# Mutating a nanobody against a UspA domain-containing protein

The surface this nanobody covers on its target, a UspA domain-containing protein, is formed by helices and the β-strands beside them. It mixes hydrophobic side chains with histidines, serines, threonines and charged groups.

Target sequence: MDIDLVLAPVDGSDQSERAAEYAIAVAERYDADLHLLFVIDERLHRDIDSGTVSATAIAEEHRAFTESIRERFHDAHDGVFETSSATAFSETRLMQTPGSVVLDVAEDLNADFIVVPREEGSEEAVGRAATYVIEYASQPVLTV

Starting nanobody: EVQLVESGGGLVQAGGSLRLSCVASGITISNHWMAWYRQPPGNERDWVATIIGELTYYADSVKGRFTVSRDNAKNTLYLQMNSLEPEDTATYYCWDDSTNIWGQGTLVTVSS

All structures and effects on binding here are computed, judged from a predicted model of the interface rather than measured. Numbering runs sequentially along each chain and follows no antibody scheme. Mutations are always in the nanobody, and each candidate is compared with the parent sequence, the best design up to that point.

## Candidate 1: D97E

D97 in CDR3 hydrogen-bonds to target H62 and T83, and its backbone also bonds to T83. Lengthening it to glutamate is predicted to weaken binding.

E97 keeps the side-chain bonds and adds one to target T66, but loses the backbone bond. Nanobody W47, N100 and W102 also lose contacts, suggesting that the extra methylene shifts the fit.

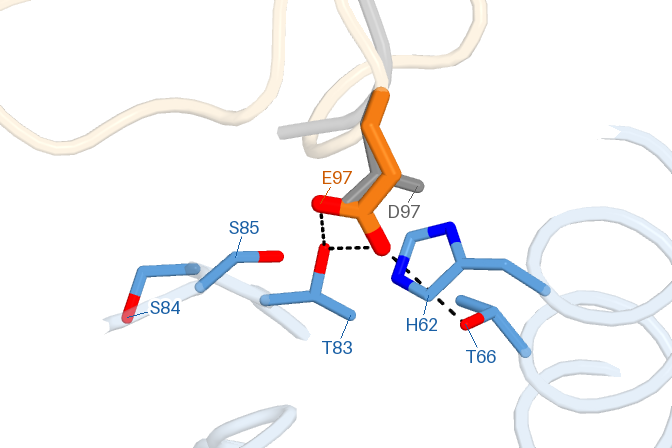
D97E near target H62, T66 and T83, with the old side chain gray, the new one orange and target residues blue. Each close-up shows one of several predicted models, with close polar atoms joined by dashes; the text counts only contacts that most of the models share.

## Candidate 2: W33Y

W33 in CDR1 rests against target F38, I40, H62 and S85. With tyrosine here, predicted affinity falls.

The model cannot place this candidate with confidence. In this sequence, the smaller ring may leave too much of the patch uncovered.

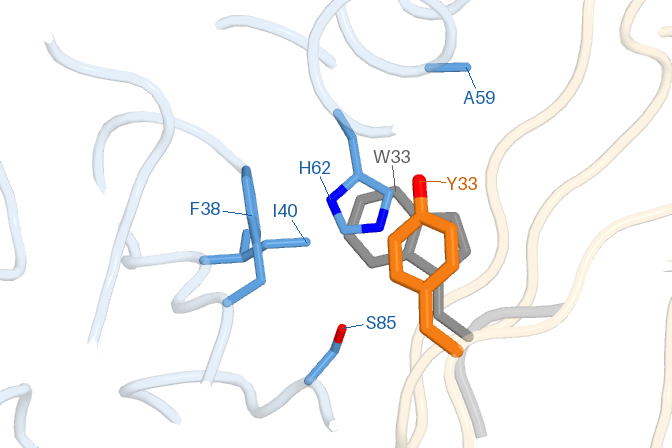
W33Y beside target F38, I40, H62 and S85.

## Candidate 3: Y58F

Y58 in CDR2 only grazes target A55. Removing its hydroxyl is predicted to be damaging.

F58 grazes the same residue, so the contacts do not explain the result.

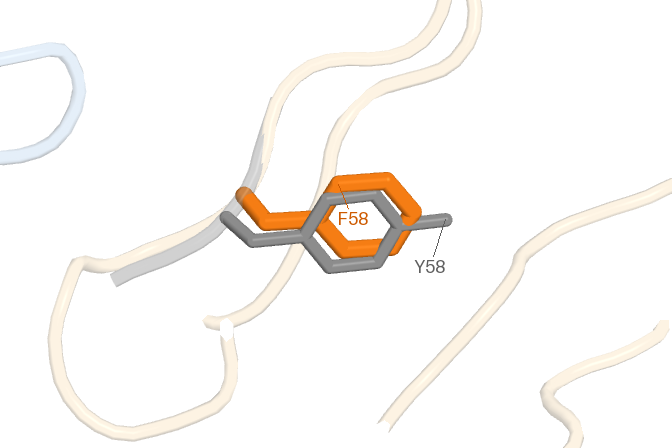
Y58F, with no target residue close enough to be drawn.

## Candidate 4: A59R

The nanobody's A59, in CDR2, makes marginal contact with target T56. Arginine is predicted to be tolerated, with little change in binding.

R59 is just as peripheral, which probably leaves room for its length and charge. The starting design remains the parent sequence.

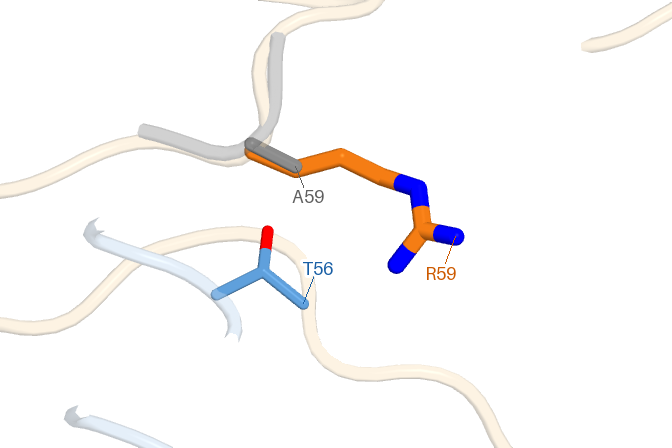
A59R next to target T56.

## Candidate 5: G53Q+A59R+S98G

In CDR2, G53 has no steady target contact and A59 brushes target T56. S98 in CDR3 hydrogen-bonds to the backbone of target T83. The combination is predicted to bind better and becomes the parent sequence.

Q53 lies against target A86 and hydrogen-bonds to both the side chain and backbone of T87. R59 stays marginal, while G98 pairs backbone to backbone with T83. Nanobody N31 gains a similar pairing with target S85, and D97 a bond to T66. Glutamine's reach is a plausible benefit, but this candidate alone cannot apportion credit.

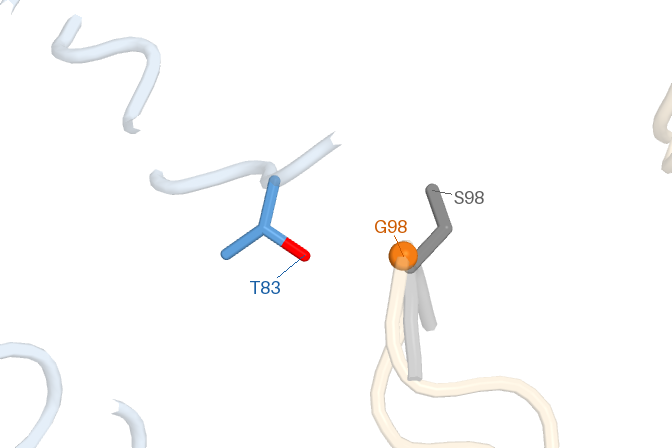
S98G beside target T83.

## Candidate 6: Q53Y

Q53 touches target A86 and bonds to T87. The tyrosine variant is expected to be a much weaker binder.

Y53 scarcely reaches T87, and an added backbone bond from nanobody N31 to target S85 does not compensate. A rigid ring seems unable to replace a flexible amide that can both donate and accept hydrogen bonds.

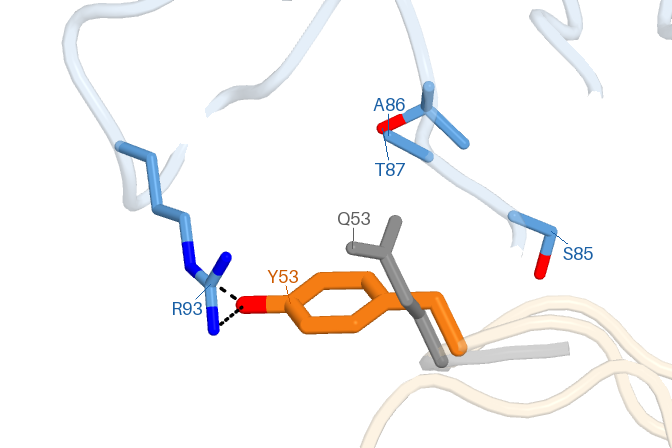
Q53Y near target S85, A86, T87 and R93.

## Candidate 7: G98Y

G98 meets target T83 through the backbone alone. On changing it to tyrosine, predicted affinity falls sharply.

Y98 hydrogen-bonds to target E82 and lies along E82, T83 and S84. However, its backbone pairing disappears, as do the bonds from nanobody N31 to target S85 and from D97 to T66. Accommodating the ring probably disturbs more than it adds.

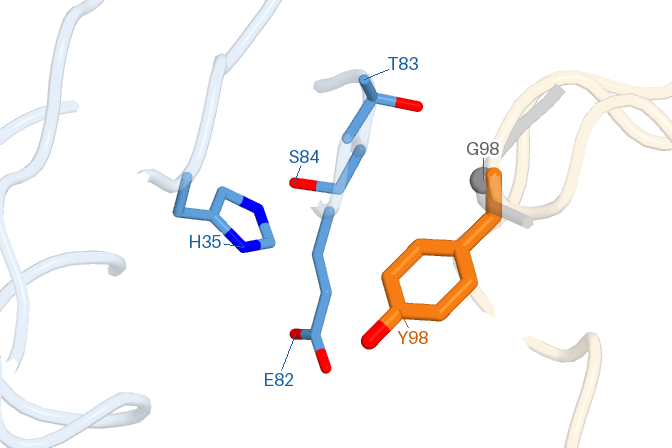
G98Y among target H35, E82, T83 and S84.

## Candidate 8: G98S

This mutation restores the original serine where G98 pairs with target T83. It is predicted to be advantageous, and the parent sequence becomes G53Q+A59R.

S98 touches T83, bonds to its backbone, and uses its own backbone to bond to target R70 and T83. Neighboring D97 loses a backbone bond to T83 but settles against T66. Serine may help by adding a hydroxyl and restraining the loop. Since A59R alone is about neutral, G53Q now looks like the main source of the predicted gain over the start.

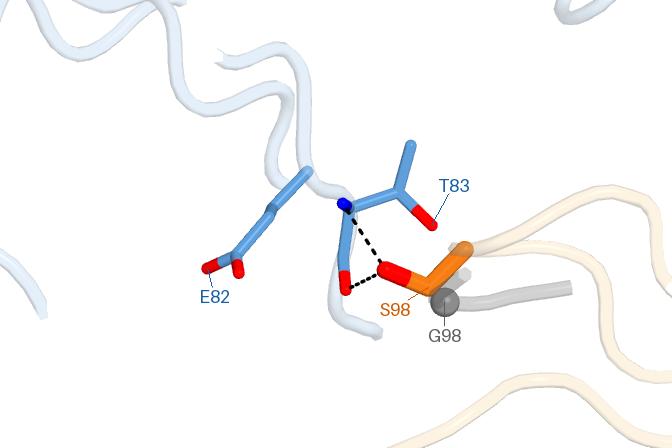
G98S near target E82 and T83.

## Candidate 9: D97E

In this parent sequence, D97 hydrogen-bonds to target H62, T66 and T83, with a backbone bond to R70. The glutamate version is predicted to bind far worse.

E97 still touches H62 and T83 but bonds only to T83, and nanobody N31 loses its pairing with target S85. With these neighbors, the longer acid apparently overshoots the partners that aspartate reaches.

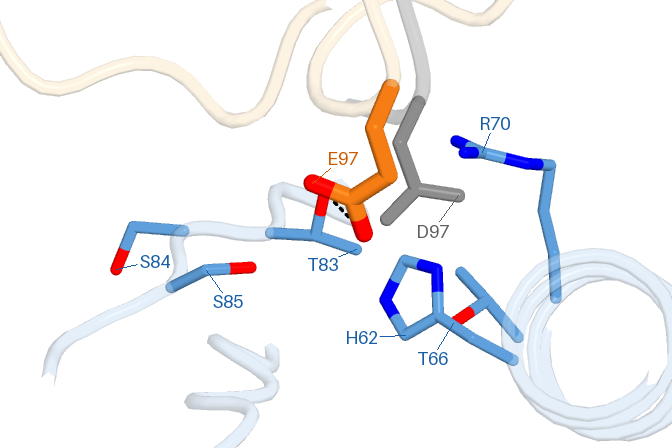
D97E among target H62, T66, R70, T83 and S85.

## Candidate 10: I52L+D97N

I52 in CDR2 contacts target I40, while D97 bonds to H62, T66, R70 and T83. Together, these conservative mutations are predicted to be highly damaging.

L52 keeps I40 and adds S85. N97 retains the R70 and T83 bonds but loses H62 and T66, and nanobody N31 and S98 also give up contacts. Loss of the acid is a likely cause, though the leucine's effect cannot be separated from it.

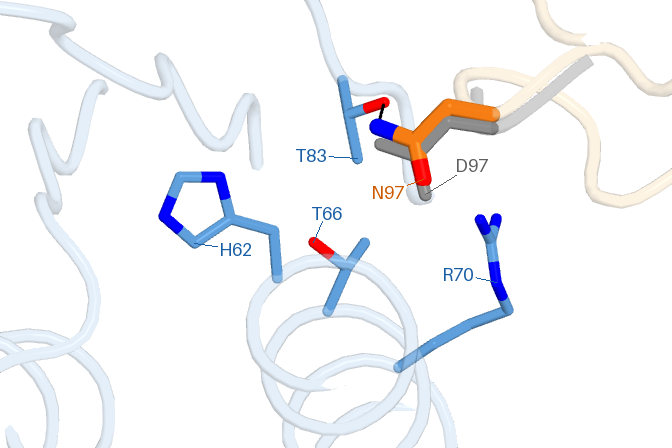
D97N near target H62, T66, R70 and T83.

## Candidate 11: Q53L+Y57L+S98D

Q53 bonds to target T87, and S98 to R70 and T83. Y57 in CDR2 bonds to target H45 and leans on I48. Predicted affinity drops steeply with all three replaced.

No reliable bound arrangement emerges. Leucine side chains cannot hydrogen-bond, and D98 would put an acid near target E82, so any of the mutations could contribute.

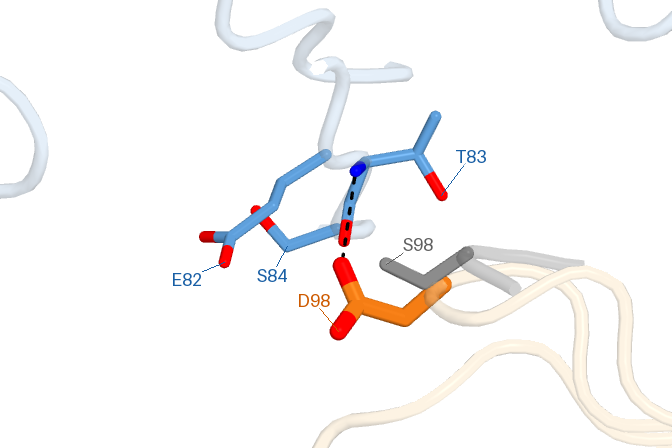
S98D near target E82, T83 and S84.

## Candidate 12: W33Y+D97E

W33 covers target F38, H62 and S85, while D97 bonds to H62, T66, R70 and T83. The double mutant is expected to be a stronger binder and becomes the parent sequence.

Y33 keeps H62 and S85 but leaves F38. E97 bonds to H62 and to the side chain and backbone of S85, lying along T83 and S84. Nanobody I52 gains contact with target S85, and Q53 shifts its packing from A86 to T87. The N31–S85 and S98–R70 bonds are lost.

Each mutation is predicted to be damaging alone, W33Y in the starting design and D97E in both backgrounds tried. The smaller ring plausibly makes room for glutamate to reach S85, so mutations sharing a patch can be worth testing together.

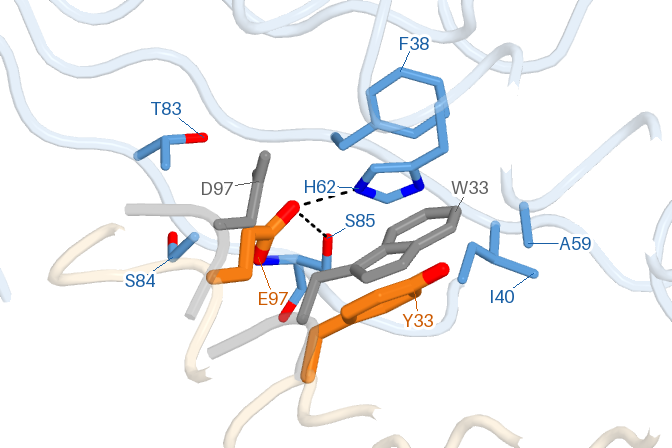
W33Y+D97E around target F38, H62, T83, S84 and S85.

## Candidate 13: E97I+S98R

E97 bonds to target H62 and S85, whereas S98 now only skims T83. This pair is predicted to bind much worse.

I97 makes only glancing contact with target A59 and R63, and R98 with R70 and T83. Nanobody I52 loses target S85, and N100 loses R70. Isoleucine cannot reproduce the acid's hydrogen bonds, a likely cost, although arginine may contribute.

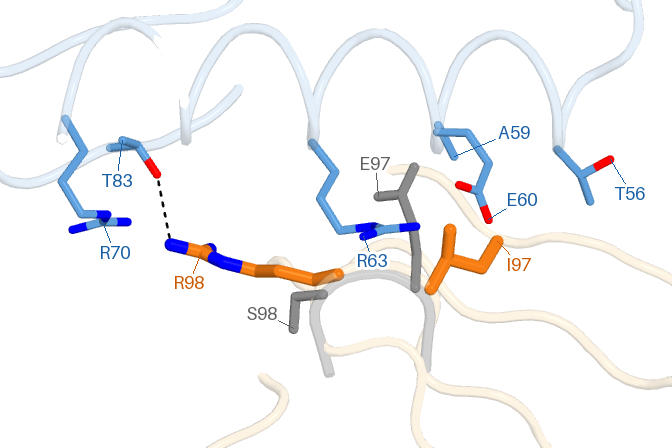
E97I+S98R near target A59, R63, R70 and T83, with the old binder laid onto the new pose.

## Candidate 14: Y57M+S98T

Y57 sits against target H45 and I48 and bonds to H45, while S98 lightly touches T83. The result is expected to be a far weaker binder.

Its placement on the target is uncertain. Methionine lacks tyrosine's ring and hydroxyl, which may matter more than the change at 98, but neither mutation is tested alone.

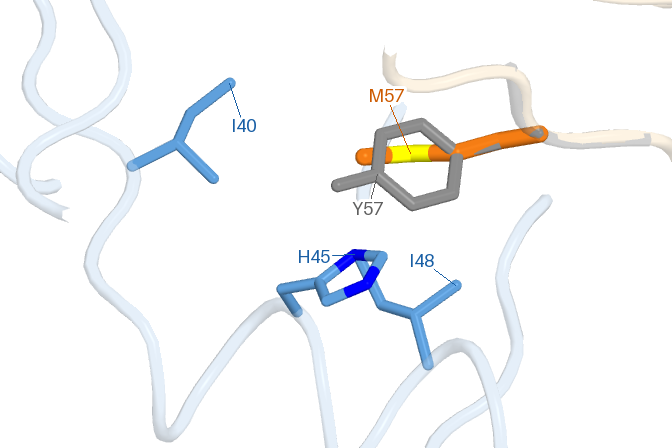
Y57M near target I40, H45 and I48, with the variant laid onto the earlier design's pose.

## Candidate 15: L55I+S98R+N100S

L55 in CDR2 contacts target H45, T87 and F89. In CDR3, S98 skims target T83 and N100 touches R70. Predicted affinity is essentially unchanged, so the parent sequence stays.

I55 keeps H45 and F89, and S100 keeps R70. R98 forms a salt bridge with target E82 and a backbone bond with T83, while nanobody Y37 meets target R63. These gains may be offset as I52 loses target I40 and Q53 loses part of its hold on T87. That arginine can fit here points to E97I as the likelier problem in candidate 13.

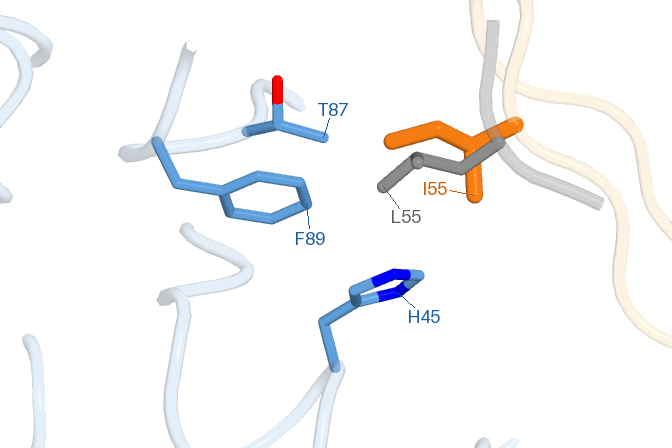
L55I beside target H45, T87 and F89.

## Candidate 16: Y33W+Q53N

Y33 contacts target H62 and S85, and Q53 bonds to T87. Restoring tryptophan while shortening the amide is predicted to be severely damaging.

W33 regains target F38, but N53 only brushes S85, A86 and T87. Asparagine seems too short for the T87 bonds. The mutations also recreate the W33 and E97 combination of candidates 1 and 9, so both may contribute.

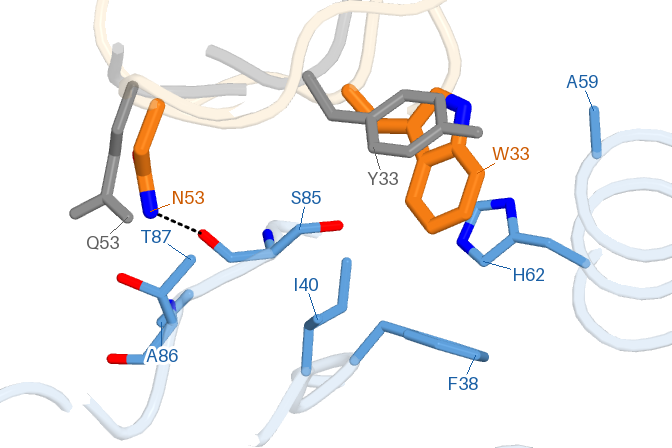
Y33W+Q53N near target F38, H62, S85, A86 and T87.

## Candidate 17: Y57W+E97K

Y57 engages target H45 and I48, and E97 bonds to H62 and S85. With a larger ring and a reversed charge, the candidate is predicted to bind far worse.

The model finds no dependable docking position. Lysine cannot accept hydrogen bonds as the carboxylate does, and tryptophan may fit poorly against H45, but their effects are not separated.

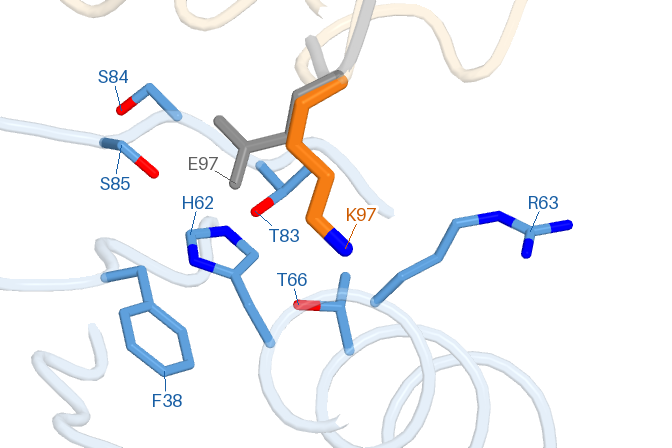
E97K near target H62, R63, T83 and S85, with the variant laid onto the earlier design's pose.

## The resulting design

The best design is candidate 12, carrying W33Y+G53Q+A59R+D97E. Its interface is modelled with confidence, and it is predicted to bind far better than the start.

Final nanobody: EVQLVESGGGLVQAGGSLRLSCVASGITISNHYMAWYRQPPGNERDWVATIIQELTYYRDSVKGRFTVSRDNAKNTLYLQMNSLEPEDTATYYCWDESTNIWGQGTLVTVSS

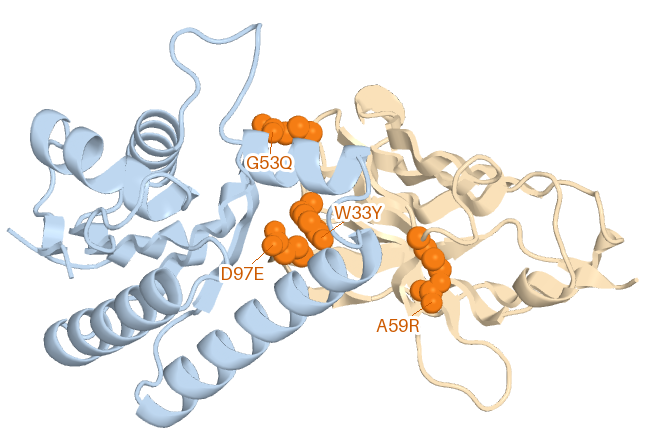
The whole final complex, with the target pale blue, the nanobody pale orange and side chains that differ from the start as orange spheres.

## What this target wants from a binder

The predictions favor polar side chains long enough to reach the target strand from T83 to T87. At nanobody position 53, that means glutamine bonding to T87. At 97, it means an acid engaging target H62, matched to the ring at 33: glutamate with tyrosine does best, aspartate with tryptophan comes next, and the mixed pairs do worse.

Around this center, nanobody I52 and L55 supply aliphatic contacts to target I40, H45 and F89, and Y57 offers a ring and hydroxyl to H45 and I48. Every candidate replacing Y57 is predicted to bind much worse, though always with other mutations present. Nanobody W47 covers target A55, T56 and A59, while W95 and W102 flank R63. None of these tryptophans is varied.

Position 59 accepts alanine or arginine. Position 98 favors serine over glycine and can take arginine in one combination. The predictions argue against tyrosine at 53 or 98, removing the hydroxyl of Y58, and giving up the acid at 97 or the T87 bonds at 53.